Scientist: The target is a blue light sensor protein from Variovorax, possibly just one domain of it: MLVRLIYTSRAPSPHPNDLSNILHTSRTMNPRFGITGALCFLDGAYMQYLEGEEPEVRALYAAIERDERHQSPRLLELTRIQVRFFPAWSMALLKWDERLETIFQGFATGQALDLYETPEQEAAVTFRALARTPNWRAA

The starting antibody Fv, numbered sequentially along each chain, is: VH: QVQLQETGGGLVQPGASMKLSCKASGFTFTIYTIYWVRQRPGQGLEWVAWINVKKGKTDYNDKVKGRATITRDTSSNTAYLQMSSLTSEDTAVYYCARLFIVSEYWGQGTTVTVSS VL: DIVLTQTPLTLPVSPGQRATISCRASQSLSYEGINFLQWYQQKPGQPPKLLVYWADDLMSGVPARFSGSGSGTDFTLTIHPVEPEDFATYFCQQRFRSKITFGGGTKLEIK

Backbone model:
Amino acid sequence: MLVRLIYTSRAPSPHPNDLSNILHTSRTMNPRFGITGALCFLDGAYMQYLEGEEPEVRALYAAIERDERHQSPRLLELTRIQVRFFPAWSMALLKWDERLETIFQGFATGQALDLYETPEQEAAVTFRALARTPNWRAA
Amino acid sequence: QVQLQETGGGLVQPGASMKLSCKASGFTFTIYTIYWVRQRPGQGLEWVAWINVKKGKTDYNDKVKGRATITRDTSSNTAYLQMSSLTSEDTAVYYCARLFIVSEYWGQGTTVTVSS
Amino acid sequence: DIVLTQTPLTLPVSPGQRATISCRASQSLSYEGINFLQWYQQKPGQPPKLLVYWADDLMSGVPARFSGSGSGTDFTLTIHPVEPEDFATYFCQQRFRSKITFGGGTKLEIK
Repeated sequence: MLVRLIYTSRAPSPHPNDLSNILHTSRTMNPRFGITGALCFLDGAYMQYLEGEEPEVRALYAAIERDERHQSPRLLELTRIQVRFFPAWSMALLKWDERLETIFQGFATGQALDLYETPEQEAAVTFRALARTPNWRAA
Repeated sequence: QVQLQETGGGLVQPGASMKLSCKASGFTFTIYTIYWVRQRPGQGLEWVAWINVKKGKTDYNDKVKGRATITRDTSSNTAYLQMSSLTSEDTAVYYCARLFIVSEYWGQGTTVTVSS
Repeated sequence: DIVLTQTPLTLPVSPGQRATISCRASQSLSYEGINFLQWYQQKPGQPPKLLVYWADDLMSGVPARFSGSGSGTDFTLTIHPVEPEDFATYFCQQRFRSKITFGGGTKLEIK
């Protein structure tokens, strides 16, 4: 059964090496388990969108809960889906920039995005909005 | 449960000031932006102001800029709208709201009547 | 400021028929393939209720008889078939920049 899982976590350090290592691990391991998704990093927090077969996605999240690079992980959503949103991406990177800020302000006017505190019912819509820019990085 | 409750409405004389309160409960107040929207009798909706609770950033409808101030008190989970130099055009039901992309919560409104 | 012009002001329809409400923006509301226009329903004595966001995405729990369409400056809310509970006032709304504006409203009335 195809599911999506969205969670947030805190980064223990804003170092580029942690993000690069997380992306490398995801891009290496996700294809083996049929997992696709996207990752956003902003102000010391991660928000990640994972999709794949439920057992594989649940196993990956259990590993994330034990990973010290993801402090205080908070599950926002685990839901059955019919179609993948990121079918071509082992892990897309949603780079925060002025374009993404403009999109976010266009539907959440005045709101400052805090990835860690993202409300559960807003998580998937937030990813749909953020993924609209062609500016993310796949490699 | 997410709740927003407006108070402070009533009858006000032209030229006076008012201060409306929006008491929030059931959610972490500092995460969100609070909005004030008003509706004149028999007419449409008009945005008045918003405040980002955490950072204090604000913006106002140009029609009320200069005589409206939106503030918040994080210790009481309350947002405020203060307006001065009231006229009959300010007679309306005033709603506070917590708006995001898809989750929206509105109070029941408080009525302000500016009468000569 | 972005002005939203709704037509018609009142729309008499019979239950079972189609209702079509128009909203025209003074500036394009499109950015990166997203149209930043919302539709709200309001019944007397109640606060507004969000029905449609991003022009054509239905809120959870909104019946499939509601649909939004359009892009750029021209947008439409369609109700088909109209049910008795749908008689209300409908507003379009934009919040693309830091300012928020609403259309003037369309009152859907029983014919």

Colleague: Every structure and binding outcome here is computed rather than measured.

Scientist: The first trial is heavy I31H + heavy S103G + light S98G. Where does it land relative to the starting design?

Colleague: Below it, as predicted. Heavy Ile31 originally packs against target Glu117 and hydrogen-bonds through its backbone to Gln111, heavy Ser103 hydrogen-bonds to target Glu122, and light Ser98 only grazes target Thr109. Glycine removes serine's hydroxyl, but the variant has no reliable pose and no swap can be singled out.

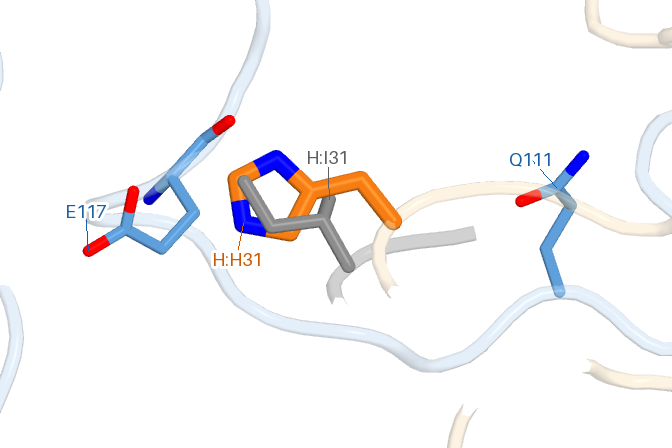
Heavy I31H beside target Gln111 and Glu117, with the old side chain gray, the new one orange and target residues blue. Throughout, dashed lines are the polar contacts of just the one model drawn; the text follows the consensus of the predictions, so the two can differ.

Scientist: If the incumbent, still the starting design, acquires light Y53D, which way would binding move?

Colleague: Downward, most likely. Light Tyr53, a framework residue, rests against target Val125. The variant's placement is uncertain, but a short, charged aspartate is plausibly a poor partner for that nonpolar side chain.

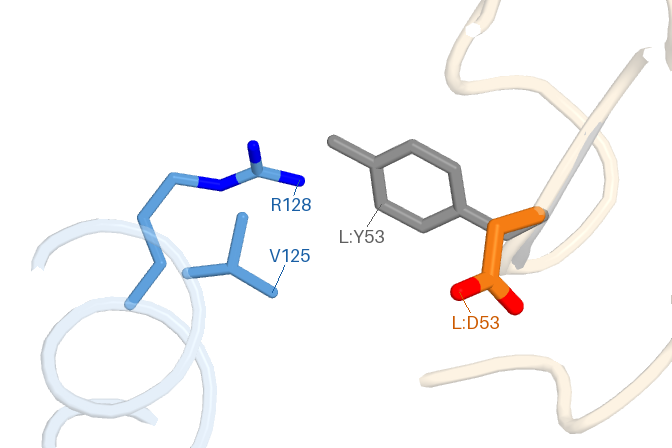
Light Y53D, overlaid on the incumbent's pose, with target Val125 and Arg128.

Scientist: Would heavy Y32W + heavy V102T + light E32Q make a stronger or weaker candidate?

Colleague: Weaker, the predictions suggest. In the incumbent, heavy Tyr32 meets target Pro119, heavy Val102 lies against target Gln121, Glu122 and Val125, and light Glu32 forms a salt bridge with target Arg99. Neutral glutamine cannot keep that bridge, though with three swaps and no dependable structure, the cause stays open.

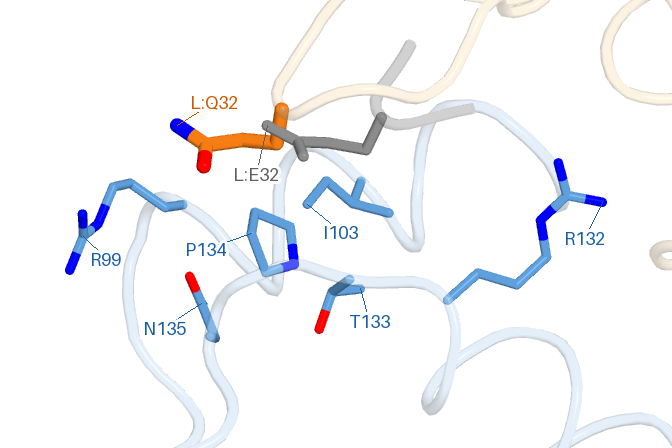
Light E32Q with target Arg99, Ile103 and the stretch from Arg132 to Asn135.

Scientist: Does heavy T33H leave binding unchanged?

Colleague: No, predicted binding goes down. Heavy Thr33, in CDR-H1, sits against target Gly110 and hydrogen-bonds to its backbone and to Gln111. A histidine ring may be too bulky so close to that loop, although the variant cannot be placed with confidence.

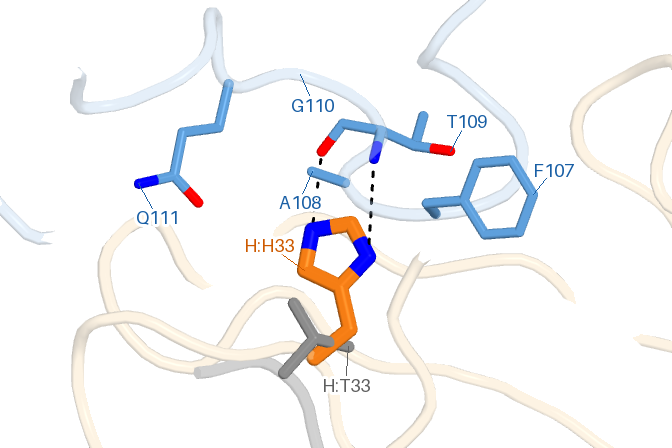
Heavy T33H beside target residues Phe107 through Gln111.

Scientist: Does binding rise after heavy N52T + heavy L99K + light G33N?

Colleague: Yes, it is predicted to rise sharply, and this becomes the incumbent. In CDR-H2, heavy Asn52's hydrogen bond to the target Gly110 backbone gives way to threonine packing against Gly110 and Gln111. Heavy position 99 goes from brushing target Gln111 to brushing Ala108, and light position 33 loses its backbone bond to target Arg132.

Nearby, heavy Thr33 shifts its hydrogen bonding to the target Thr109 backbone, and heavy Phe100 gains target Thr118. The heavy loops may be seated better, but no swap earns the credit alone.

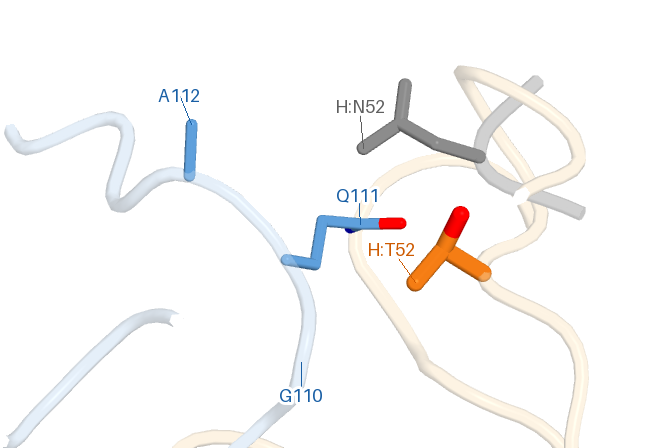
Heavy N52T with target Gly110, Gln111 and Ala112.

Scientist: Does light F96L enhance binding?

Colleague: No, it reduces modelled binding. Both phenylalanine and leucine at this CDR-L3 position contact target Phe107, so the contacts don't explain the drop. Perhaps an aromatic ring fits against another ring better.

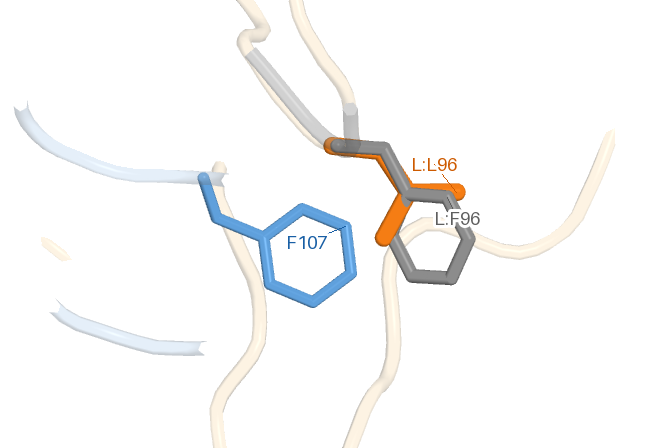
Light F96L beside target Phe107.

Scientist: Where does light I34T land relative to the incumbent?

Colleague: Far below it in the predictions. Light Ile34, in CDR-L1, nestles against target Ile103, Arg132 and Thr133, while threonine only skims the first two. Light Tyr31 and Arg97 also lose touch with target Phe107. The smaller, more polar side chain probably leaves this patch underfilled.

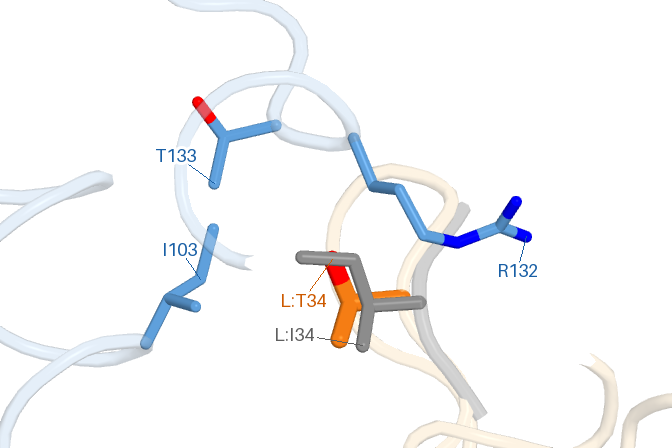
Light I34T with target Ile103, Arg132 and Thr133.

Scientist: Suppose the incumbent takes heavy I101V. Which way does binding go?

Colleague: Upward, most likely, and the swap is carried forward. Heavy Ile101, in CDR-H3, contacts target Phe104, Thr109, Leu113 and Thr126, and valine keeps only Phe104. However, heavy Thr33 and Lys99 now pack against target Thr109, and heavy Trp50 against target Gly110. Trimming one carbon may let the surrounding loops settle closer.

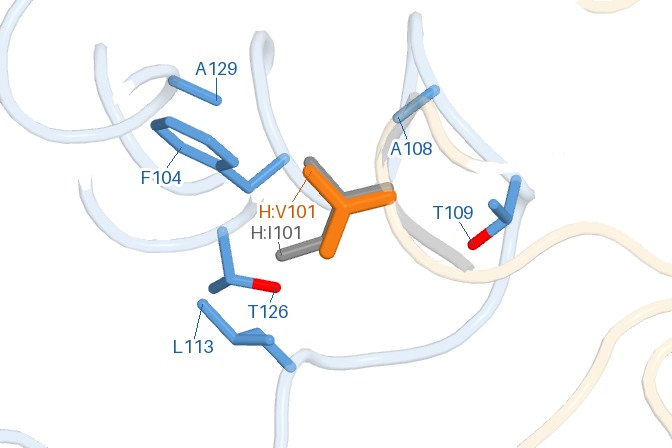
Heavy I101V among target Phe104, Thr109, Leu113 and Thr126.

Scientist: Is heavy S103R + light F36L + light Y53I a stronger or weaker candidate?

Colleague: Much weaker, by prediction. At heavy position 103, serine's hydrogen bond to target Glu122 is replaced by arginine bonding to the Gln121 backbone and lying along Glu122 and Val125. Light Leu36 keeps target Ile103 but loses Phe107, and light Ile53 loses target Val125. The whole pose shifts, so the blame cannot be divided.

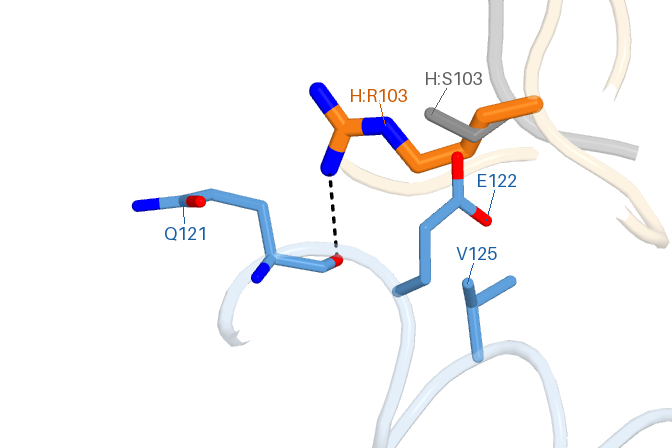
Heavy S103R with target Gln121, Glu122 and Val125.

Scientist: Does binding stay the same with light Y31V?

Colleague: No, computed binding drops steeply. Light Tyr31, in CDR-L1, spans target Arg99, Thr102, Ile103 and Phe107 along a helix, whereas valine hardly reaches Ile103. Heavy Thr33 and Lys54 also lose hydrogen bonds to the target. Being nonpolar seems insufficient here without the ring's reach.

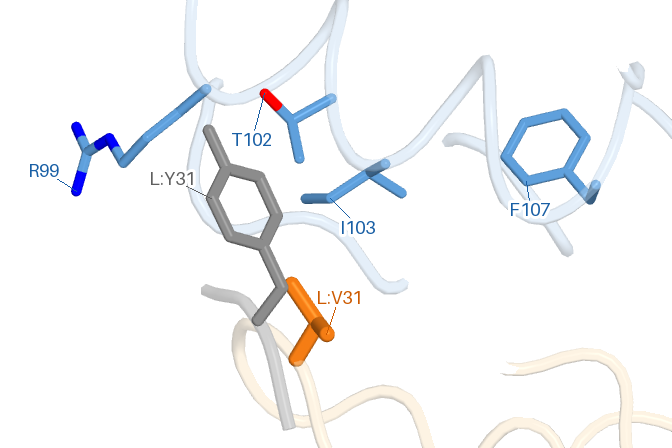
Light Y31V with target Arg99, Thr102, Ile103 and Phe107.

Scientist: Does binding rise with heavy T52N + heavy K99L + heavy F100Y?

Colleague: No, it is expected to fall a long way. Two swaps restore starting residues, replacing heavy Thr52, which lies against target Gly110 and Gln111, and heavy Lys99, against target Thr109. The third adds a hydroxyl to heavy Phe100, which contacts target Thr118, Pro119 and Glu122. No trustworthy pose emerges, and the reversions cannot be separated from the tyrosine.

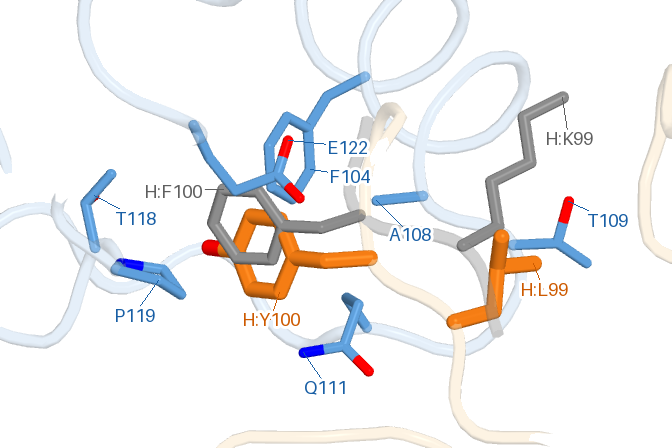
Heavy F100Y + heavy K99L with target Thr109, Thr118, Pro119, Glu122 and their neighbors.

Scientist: Does heavy F100N improve binding?

Colleague: No, predicted binding weakens. Asparagine makes a hydrogen bond to target Glu122 but gives up the ring's packing against Thr118, Pro119 and Glu122. The heavy-chain packing gained with I101V disappears too. One polar contact apparently cannot replace that broad surface.

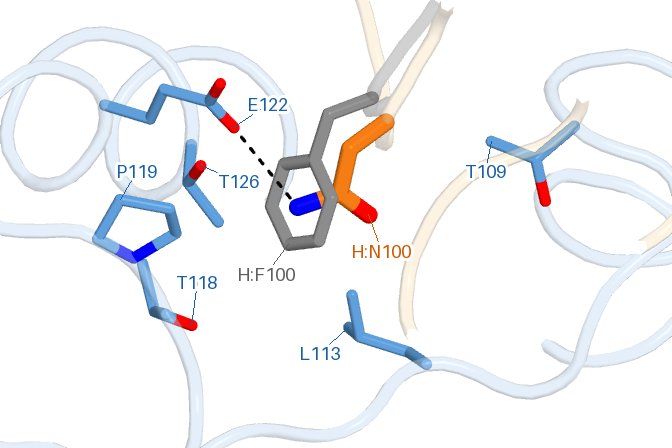
Heavy F100N near target Thr118, Pro119 and Glu122.

Scientist: Where does heavy I31N + heavy T52H + light E32G stand against the incumbent?

Colleague: Far below it, as modelled. Heavy Asn31 retains only glancing contacts where isoleucine has a backbone bond to target Gln111 and packs against Pro119. Heavy His52 keeps target Gln111 but loses Gly110, and light Gly32 forfeits the salt bridge to target Arg99. Any of these could contribute.

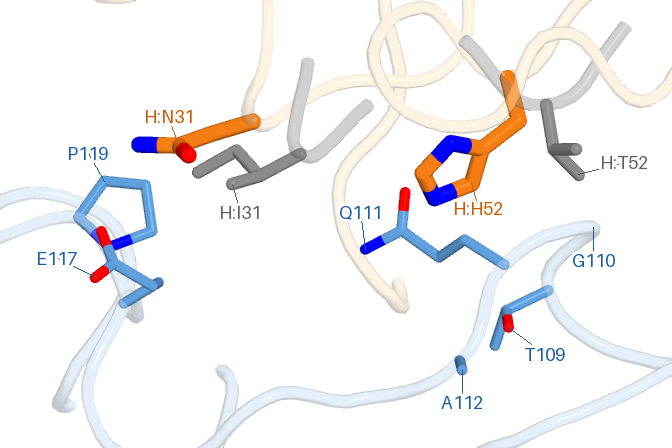
Heavy T52H + heavy I31N with target Gly110, Gln111, Glu117 and Pro119.

Scientist: With heavy S103R + light Y53V + light W54F, which way would binding move?

Colleague: Strongly downward, most likely. Heavy Arg103 lies along target Gln121, Glu122 and Val125, bonding to Glu122 through its own backbone, but forms no salt bridge despite the opposite charges. Light Val53 loses target Val125. In CDR-L2, light Phe54 keeps tryptophan's contacts with target Ala129 and Arg132 but trades Ile103 and Phe104 for Phe107. Both trials containing S103R also shorten light Tyr53, so arginine's own effect is unknown.

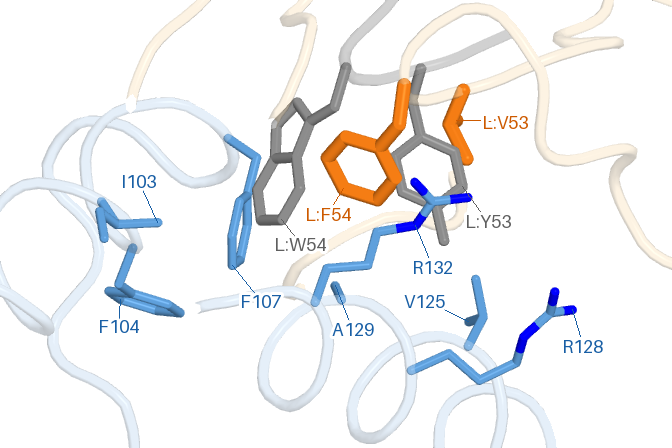
Light W54F + light Y53V with target Ile103, Phe104, Phe107, Val125, Ala129 and Arg132.

Scientist: Is light E32G alone a stronger or weaker candidate?

Colleague: Weaker in the predictions. Glycine loses the salt bridge and packing with target Arg99 and only grazes Pro134, which suggests the glutamate is useful. The decline is smaller than when heavy I31N + heavy T52H accompany it, so that pair probably adds a cost of its own.

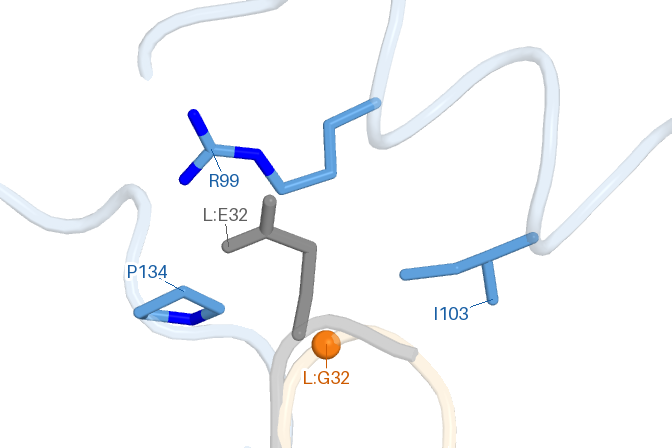
Light E32G with target Arg99, Ile103 and Pro134.

Scientist: Which design is best overall?

Colleague: The one carrying heavy N52T + heavy L99K + heavy I101V + light G33N. It is predicted to bind far better than the start, with a confidently modelled interface: VH: QVQLQETGGGLVQPGASMKLSCKASGFTFTIYTIYWVRQRPGQGLEWVAWITVKKGKTDYNDKVKGRATITRDTSSNTAYLQMSSLTSEDTAVYYCARKFVVSEYWGQGTTVTVSS VL: DIVLTQTPLTLPVSPGQRATISCRASQSLSYENINFLQWYQQKPGQPPKLLVYWADDLMSGVPARFSGSGSGTDFTLTIHPVEPEDFATYFCQQRFRSKITFGGGTKLEIK

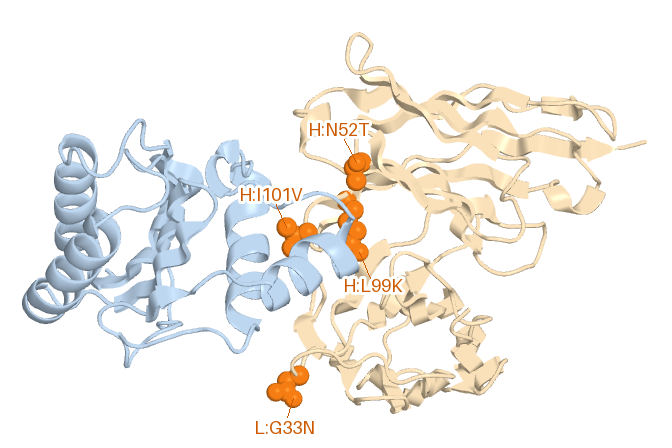
The final complex, with the target pale blue, the binder pale orange and the side chains that differ from the start as orange spheres.

Scientist: So what does this target want from a binder?

Colleague: The predictions favor large nonpolar side chains over the target helix carrying Ile103, Phe104 and Phe107. Light Tyr31, Ile34 and Phe96 each do better than the smaller replacement tried. Light Phe36 and Trp54 also cover this face, though neither is tested alone, and light Tyr53 covers target Val125.

Along the target's Thr109 to Gln111 stretch, they favor compact threonines at heavy positions 33 and 52, with heavy Lys99 alongside, although Thr52 and Lys99 are only ever judged in combination. In CDR-H3, they prefer phenylalanine at heavy position 100, against target Pro119, and valine over isoleucine at 101, against target Phe104.

Charge pairing completes the modelled interface. Light Glu32 meets target Arg99, light Asp56 and Asp57 meet target Arg132, and heavy Arg98 meets target Glu122, which also takes hydrogen bonds from heavy Tyr32 and Ser103. Of these, only light Glu32 is tested by itself.

The predictions argue against shrinking the light chain's nonpolar contacts, removing the acid at light position 32, placing aspartate at light 53 or histidine at heavy 33, and exchanging heavy Phe100's ring for a small polar group.